# Reading a minibinder interface on an HD/PDEase domain protein

The target is an HD/PDEase domain-containing protein from unclassified Candidatus Bathyarchaeota, possibly a single domain of it: METLTPLVETIKDSELRRMVQELLTDPPGGLPQPALPLGTCPAGAYQHHSYLGGLVQHTLSVHRIAMTLCDIVEELYGGEVDRDLVKAGAIIHDVMKTYCYEPNGGGGFQTSEYGGMVDHLTLLVAEMHRRGYPTGLIHVVAGHHGDVGPTKPKTLEALVVSVADQADSDLNGKLLRAAEYLLRRSGEQRPQIGSALDALRVVAAKSREGWPGVQRLTES

The starting design is a 64-residue minibinder: GFLAQIAEVLPDLSEEEREDFAMYVMVMYGDDDTDDIDADIPLTPEELRKAYREFLIFEEIFVK

Structure prediction before any mutation:
């Protein structure tokens, strides 16, 4: 399991770095313990990164994409962007998912009882407000789901994190769904895809070998 | 069920085409109940036609 500590250490603003570290380490006041450790938590039950360690992997991906988008804004568009705010938002945006998922008993994950009642974004915004975090950081988190979330991104930093989140979620989700379709069509009843790499191997086998390639993987 | 609903909306599909598309819909739009082929598709006929156009693109990328 990779940690997020190296990413946090790149935040130059010391107060922002402290806030991010606190969200990663200190549980919300008055709430139950998280249902899963950060390092084992998925980023969802089925849509994307729905496997052990998927949350941290998704967070690392979103951070990398978001920093690349910051490079584009500055180097190609000739603009300015608050990189510390983008880093902070990317690192924390999904952290409360640790309250929202639990093992399902069959090797996968399901929504926890708490997650069925309170979504991760609602919990995160409430806790950040309770801690007195700056509105700009709260907005990056609140806006990161874009058009389907509670508020649309209204700052460049929120837009960058939102686009990065959508890109990684969409890529991973399409790979998981394509791999699932291919395995089911080859006869597997309830395929379990335990990583992004497993999904990529299925897709690559179909591309390189056709259906015999997929059938070979169902035999393993 | 999925196959009956698909046959109503897209009557020109062969049996194999209907079965493949039903699998796609199950994977893309289903939930924990998706393994039940007798369950109704949670899509309107218009949404199902849109899903079929998406399915053709998906097949070009991943299947063909």
């Amino acid at each position: 399991m990779e940690t997020l500590t190296p990413l946090v250490e790149t935040i130059k603003d010391s107060e922002l770095r402290r806030m991010v570290q606190e969200l990663l380490t200190d549980p919300p006041g008055g709430l139950p313990q998280p249902a899963l450790p950060l390092g084992t938590c998925p980023a969802g039950a089925y849509q994307h990164h729905s496997y052990l360690g998927g949350l941290v992997q998704h967070t690392l991906s979103v951070h990398r994409i978001a920093m690349t988008l910051c490079d584009i804004v500055e180097e190609l568009y000739g603009g300015e962007v608050d990189r510390d705010l983008v880093k902070a938002g990317a690192i924390i945006h999904d952290v409360m998912k640790t309250y929202c998922y639990e093992p399902n008993g069959g090797g996968g994950f399901q929504t926890s009882e708490y997650g069925g009642m309170v979504d991760h974004l609602t919990l995160l915004v409430a806790e950040m407000h309770r801690r007195g975090y700056p509105t700009g950081l709260i907005h990056v988190v609140a806006g990161h789901h874009g058009d389907v979330g509670p508020t649309k991104p209204k700052t460049l930093e929120a837009l960058v994190v939102s686009v990065a989140d959508q890109a990684d979620s969409d890529l991973n989700g399409k790979l998981l769904r394509a791999a699932e379709y291919l395995l089911r069509r080859s006869g597997e009843q309830r395929p379990q895809i335990g990583s992004a790499l497993d999904a990529l191997r299925v897709v690559a086998a179909k591309s390189r070998e056709g259906w015999p390639g997929v059938q070979r993987l169902t035999e393993s | 069920g999925f196959l009956a609903q698909i046959a109503e909306v897209l009557p020109d599909l062969s049996e194999e085409e209907r079965e493949d598309f039903a699998m796609y819909v199950m994977v893309m739009y289903g939930d924990d109940d998706t393994d039940d082929i007798d369950a109704d598709i949670p899509l309107t006929p218009e949404e199902l036609r849109k899903a079929y156009r998406e399915f053709l693109i998906f097949e070009e990328i991943f299947v063909k």

The site comprises the target's helical residues R177, A178, E180, Y181, L182, R184, R185, V203, K206 and W211, and its loop residues Y46, Q47, Q189 and R190. All structures and binding effects here are computed, and none is measured. Each round edits the best binder so far, called the reference.

## Round 1: M28F

Problem: Binder M28, in helix 2, rests against target R177. Does M28F increase binding, decrease it or leave it unchanged?

Solution: Predicted binding increases, and M28F joins the reference. F28 keeps the same partner, and its flat ring probably lies better against arginine than flexible methionine does.

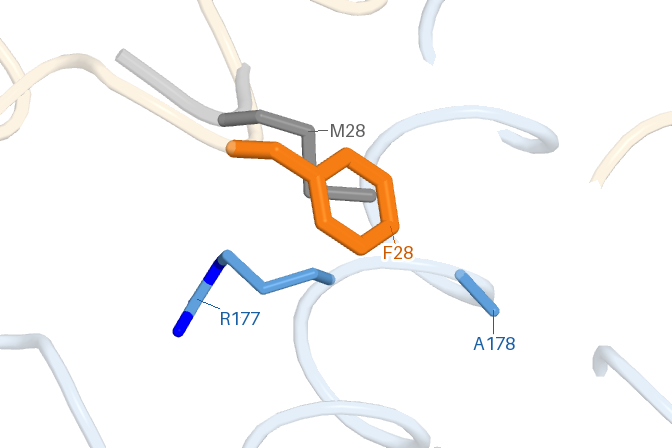
M28F near target R177 and A178, with the old side chain gray, the new one orange and target residues blue. Throughout, dashed lines are the polar contacts of just the one model drawn; the text counts only contacts that most of the models share.

## Round 2: M26Q

Problem: Binder M26, in helix 2, leans on target R184. Is M26Q likely to strengthen binding?

Solution: No, it is predicted to be neutral, so the reference stands. Q26 leaves R184 and grazes target Y46, while binder D32 gains a backbone hydrogen bond to target R190. Loss and gain may cancel.

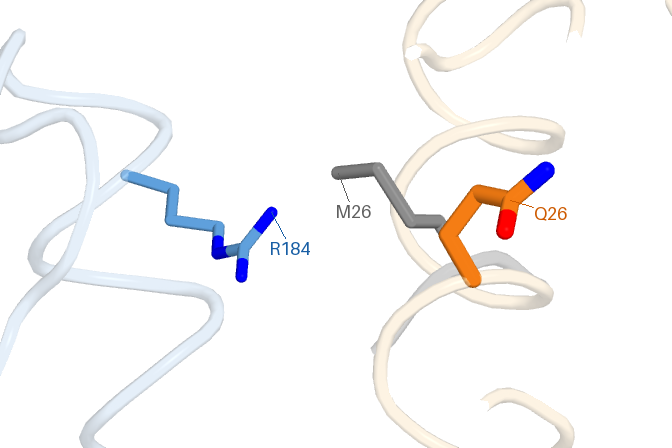
M26Q beside target R184.

## Round 3: V27L

Problem: Binder V27, in helix 2, touches target R177 and E180 and has a backbone hydrogen bond to target Y46. Does V27L damage binding?

Solution: It doesn't; modelled binding is stable, and the reference keeps valine. L27 holds the hydrogen bond and meets target E180, Y181 and R184. Binder Y24 loses its contact with Y181 while binder D20, E59 and V63 gain contacts, suggesting an even trade.

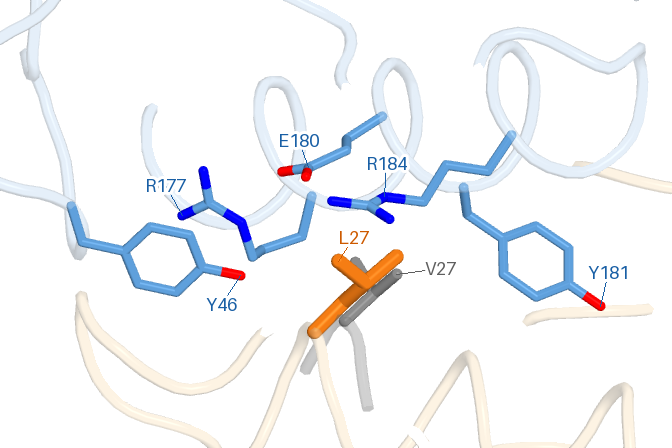
V27L among target Y46, R177, E180, Y181 and R184.

## Round 4: D32G

Problem: Binder loop residue D32 only brushes target Y46. Is binding increased, decreased or unchanged by D32G?

Solution: Predicted binding increases greatly, and D32G is carried forward. G32 itself just skims target Y46 and R190, but binder G30 gains a backbone hydrogen bond to target Q47, and binder D20 settles against target R185. Glycine's backbone freedom may let the loop fit better.

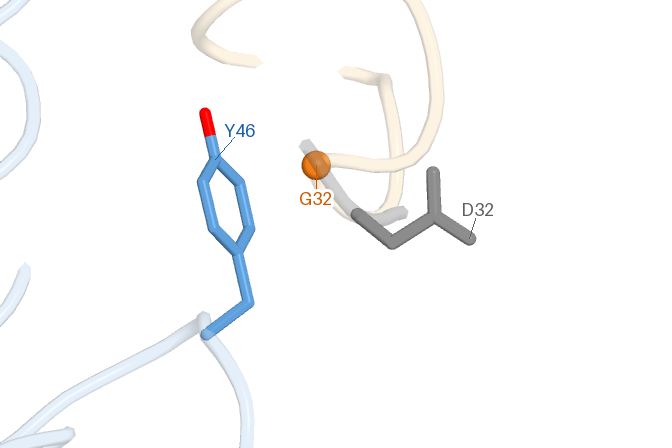
D32G beside target Y46.

## Round 5: F2L and D33K

Problem: Binder F2, in helix 1, has no lasting target contact, and loop residue D33 grazes target R190. Are F2L and D33K together likely to strengthen binding?

Solution: No, the pair computes as neutral and is left behind. L2 and K33 remain as peripheral as their predecessors, which may explain the tolerance. The contacts that binder D20 and G30 just gained disappear without evident cost.

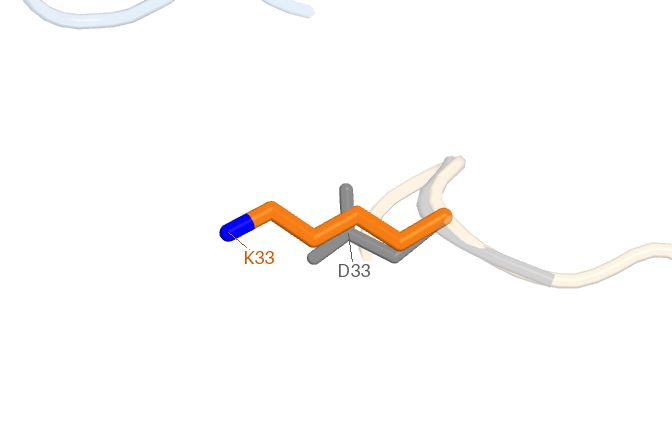
D33K, with no target residue near enough to draw.

## Round 6: D35R

Problem: Binder loop residue D35 forms salt bridges with target R184 and R190 and lies against the latter. Assess whether D35R damages binding.

Solution: It does; predicted binding suffers badly, and D35 stays. R35 pairs with target E180 but brings positive charge close to R184. Binder V27 and G30 lose their backbone hydrogen bonds, although binder E59 gains a salt bridge to target R185. Reversing the charge beside these arginines probably unsettles the loop.

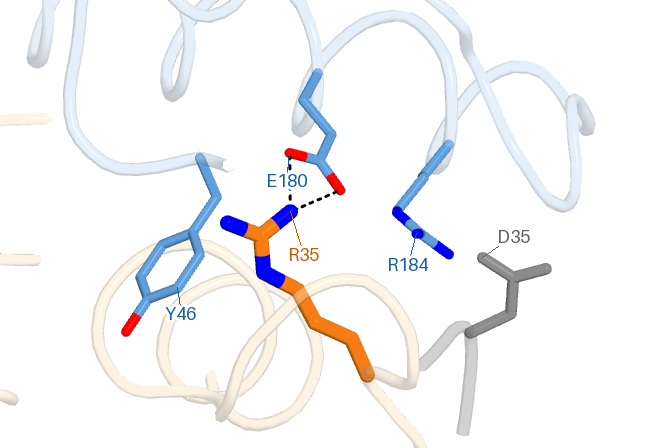
D35R near target Y46, E180 and R184, with the old binder laid onto the new pose.

## Round 7: F58V

Problem: Binder F58, in helix 3, sits against target A178 and Y181. Classify the effect of F58V on binding.

Solution: Predicted binding decreases sharply, and F58 stays. The binder cannot be placed reliably, so its new contacts are unknown. Valine is presumably too short to cover the surface that the ring spans.

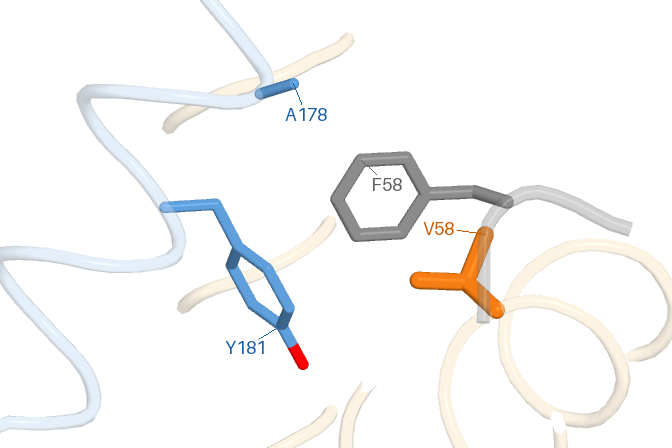
F58V beside target A178 and Y181.

## Round 8: F62E

Problem: Binder F62, also in helix 3, covers target A178 and V203. Is F62E likely to strengthen binding?

Solution: No, it is expected to weaken binding greatly, and the reference stands. No trustworthy arrangement of the complex emerges. A likely reason is that these nonpolar partners cannot repay the cost of stripping water from glutamate.

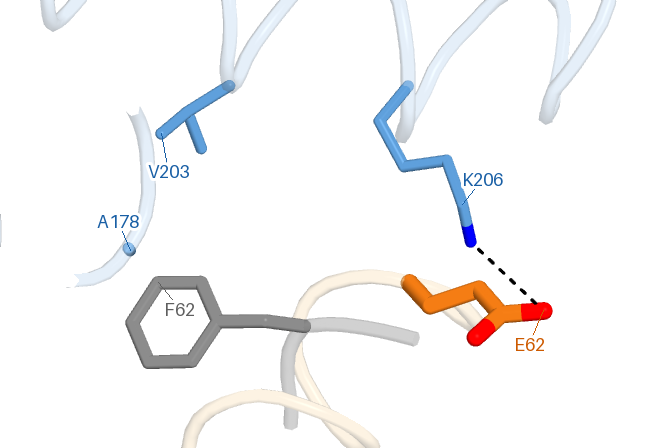
F62E near target A178, V203 and K206.

## Round 9: M23L and M26Q

Problem: In binder helix 2, M23 contacts target Y181, R184 and R185, and M26 contacts R184. Do M23L and M26Q together damage binding?

Solution: They don't; predicted binding improves, and both enter the reference. L23 keeps methionine's partners, Q26 hydrogen-bonds to R184, and binder D35 trades its salt bridge with R184 for a backbone hydrogen bond. The less flexible leucine may help seat that arginine. M26Q alone is neutral on an earlier reference, but M23L is never tested alone, so the credit stays with the pair.

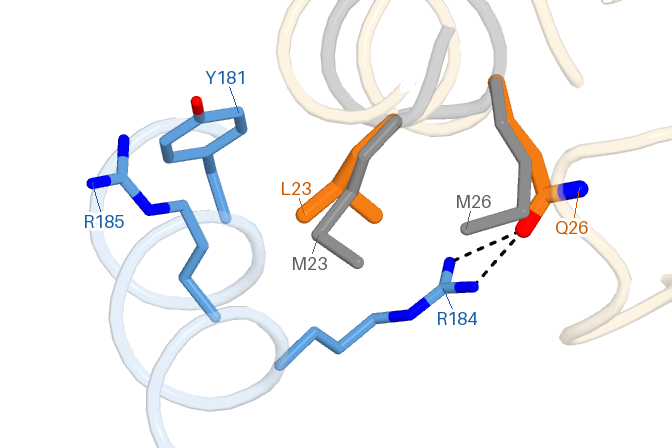
M23L and M26Q against target Y181, R184 and R185.

## Round 10: D36N and F62L

Problem: Binder loop residue D36 skims target R184, while F62 rests on target A178 and V203. With D36N and F62L, does binding rise, fall or hold?

Solution: Modelled binding falls steeply, and neither edit is kept. N36 still skims R184, but L62 hardly reaches target A178 and K206. New contacts from binder V27 and E59 do not compensate. Losing the ring is the plausible cause, though the edits are not separated.

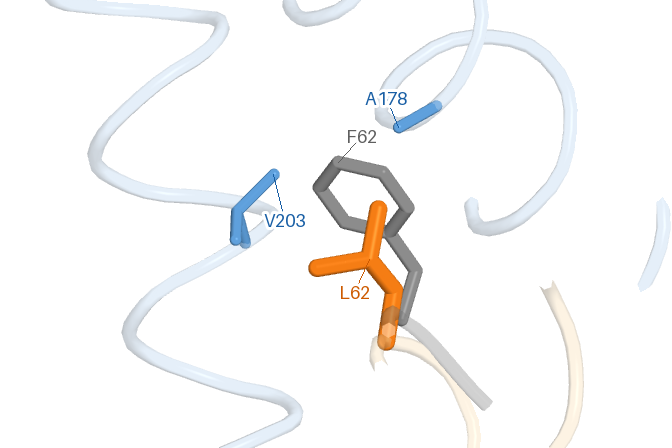
F62L beside target A178 and V203.

## Round 11: Y24V and V63W

Problem: Binder Y24, in helix 2, meets target Y181, and V63, in helix 3, has a backbone hydrogen bond to target K206. Are Y24V and V63W likely to strengthen binding?

Solution: No, predicted binding is far weaker, and the reference stands. The complex is too uncertain to read contacts from. Valine may leave a gap, tryptophan may crowd the helix end, or both.

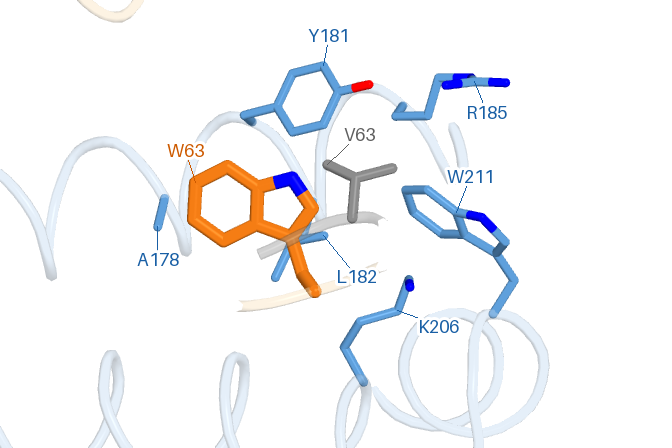
V63W among target A178, Y181, L182, R185, K206 and W211.

## Round 12: D33K

Problem: Binder loop residue D33 lightly touches target R190. Assess whether D33K alone damages binding.

Solution: It doesn't; computed binding is stable, and the reference is unchanged. K33 has no persistent target contact, so its charge probably faces solvent, where it matters little.

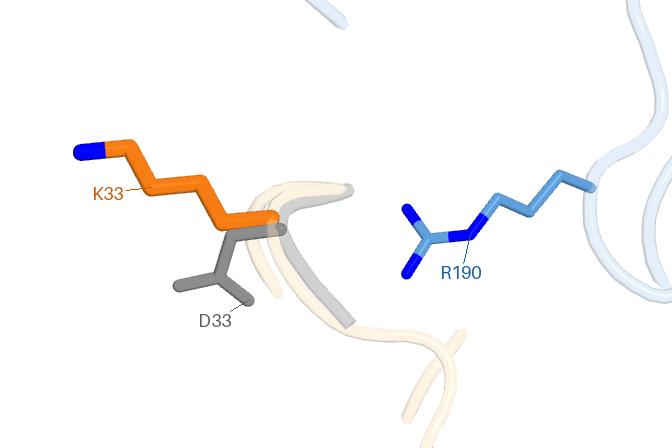
D33K near target R190.

## Round 13: L23N

Problem: Binder L23, in helix 2, nestles among target Y181, R184 and R185. Does L23N increase binding, decrease it or leave it unchanged?

Solution: Predicted binding decreases greatly, so leucine stays. N23 retains only Y181. Hydrogen bonds from binder Q26, G30 and D35 vanish, while binder V27, D33 and T34 find new contacts. Short, polar asparagine seems unable to pack along the arginines' carbon chains.

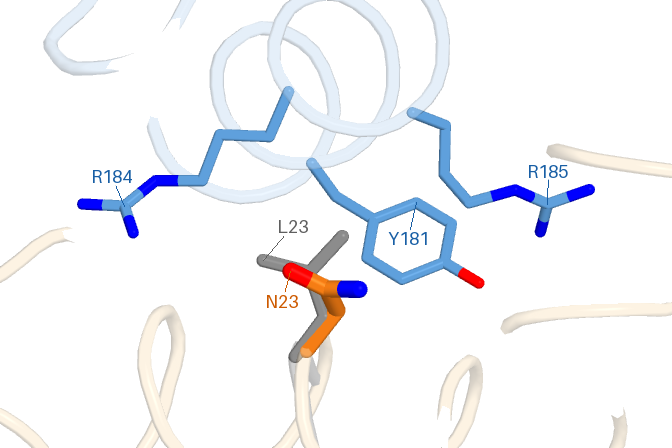
L23N against target Y181, R184 and R185.

## Round 14: L23K

Problem: Take binder L23 again, amid target Y181, R184 and R185. Is L23K, with its longer side chain, likely to strengthen binding?

Solution: No, modelled binding is much weaker, and the edit is dropped. K23 also keeps only Y181. Binder G30 and D35 lose backbone hydrogen bonds as T34 gains one. Length apparently cannot replace nonpolar bulk, and the arginines may repel lysine too.

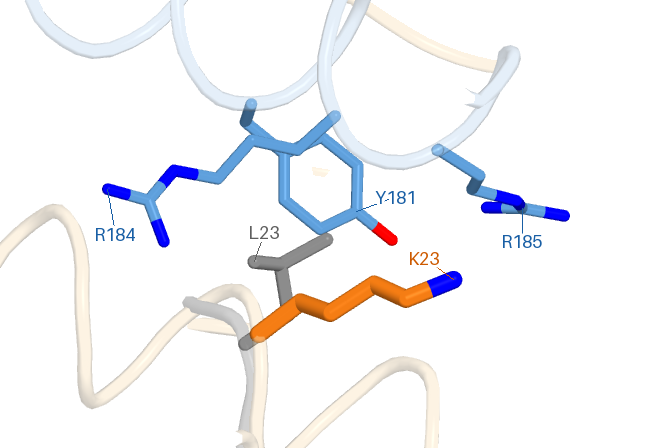
L23K against target Y181, R184 and R185.

## Round 15: F28D

Problem: Binder F28, in helix 2, lies along target R177. Does F28D, which offers that arginine an opposite charge, damage binding?

Solution: It does; predicted binding suffers, and F28 stays. D28 scarcely reaches R177 and forms no salt bridge, while binder G30 loses its bond to target Q47. Reach and packing surface seem to count for more than charge here.

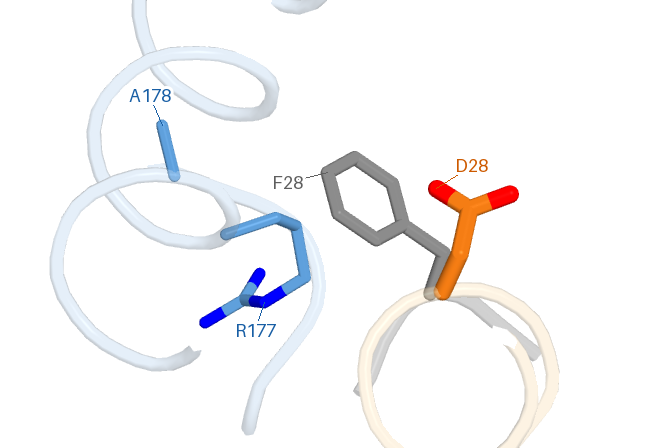
F28D near target R177 and A178.

## Round 16: Y24L and F58S

Problem: Binder Y24 and F58 meet target Y181 from helices 2 and 3, and F58 also touches target A178. Classify the joint effect of Y24L and F58S.

Solution: Computed binding decreases greatly, and neither edit is kept. There is no dependable structure to inspect. Removing both rings probably strips the packing around Y181, though each edit's share is unknown.

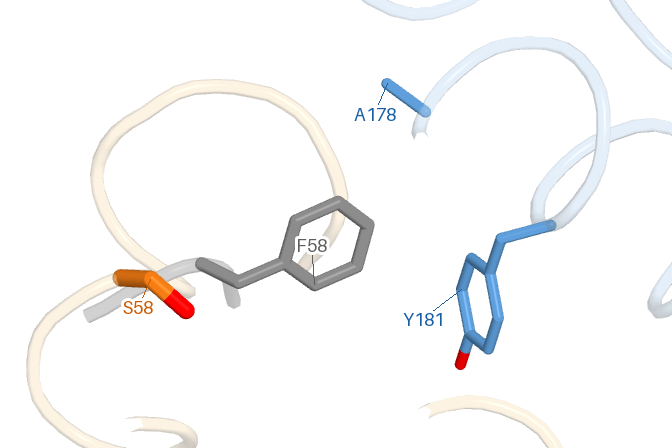
F58S beside target A178 and Y181.

## Round 17: F28V and F58N

Problem: Binder F28 rests on target R177, and binder F58 on target A178 and Y181. Are F28V and F58N likely to strengthen binding?

Solution: No, they are predicted to weaken it severely, and the reference stands. V28 only grazes R177, and N58 only grazes Y181. Binder F55 also leaves Y181, although binder V27 and E59 gain contacts there. Both smaller side chains lose packing, so either may contribute.

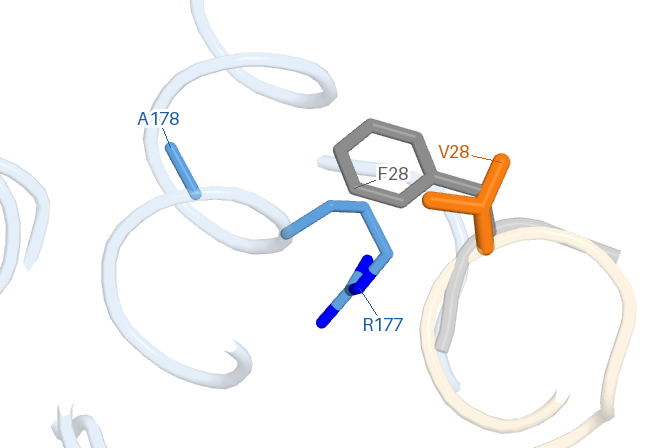
F28V near target R177 and A178.

## What the target wants from a binder

The best design is the reference from round 9, carrying M23L, M26Q, M28F and D32G. Its interface is modelled with confidence, and it is predicted to bind far better than the start.

Its sequence is: GFLAQIAEVLPDLSEEEREDFALYVQVFYGDGDTDDIDADIPLTPEELRKAYREFLIFEEIFVK

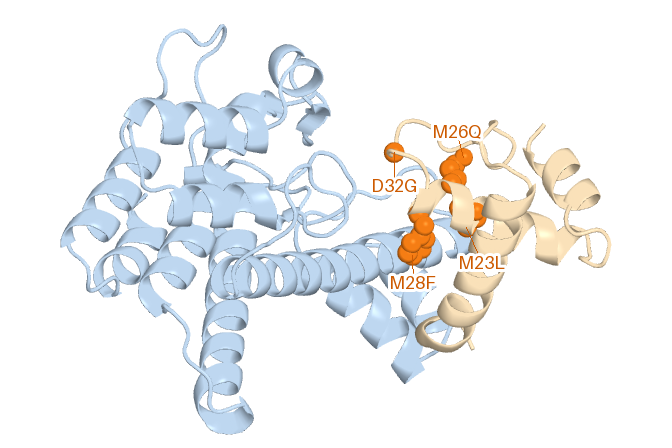
The final complex, with the target pale blue, the binder pale orange and side chains that differ from the start as orange spheres.

The predictions favor nonpolar packing across this arginine-rich site. In binder helix 2, that means leucine at 23 against target Y181, R184 and R185, paired with a hydrogen-bonding glutamine at 26, and phenylalanine at 28 against target R177. In helix 3, it means phenylalanines at 58 and 62 over target A178, Y181 and V203. Binder Y24 and V63 are sensible to retain, though they change only in paired edits.

In the binder's loop, the predictions favor glycine at 32 and aspartate at 35. Binder position 33 tolerates either charge, and position 27 in helix 2 accepts valine or leucine. The changes to avoid are polar or charged residues at 23, aspartate at 28, positive charge at 35, and smaller or polar replacements for the rings at 58 and 62.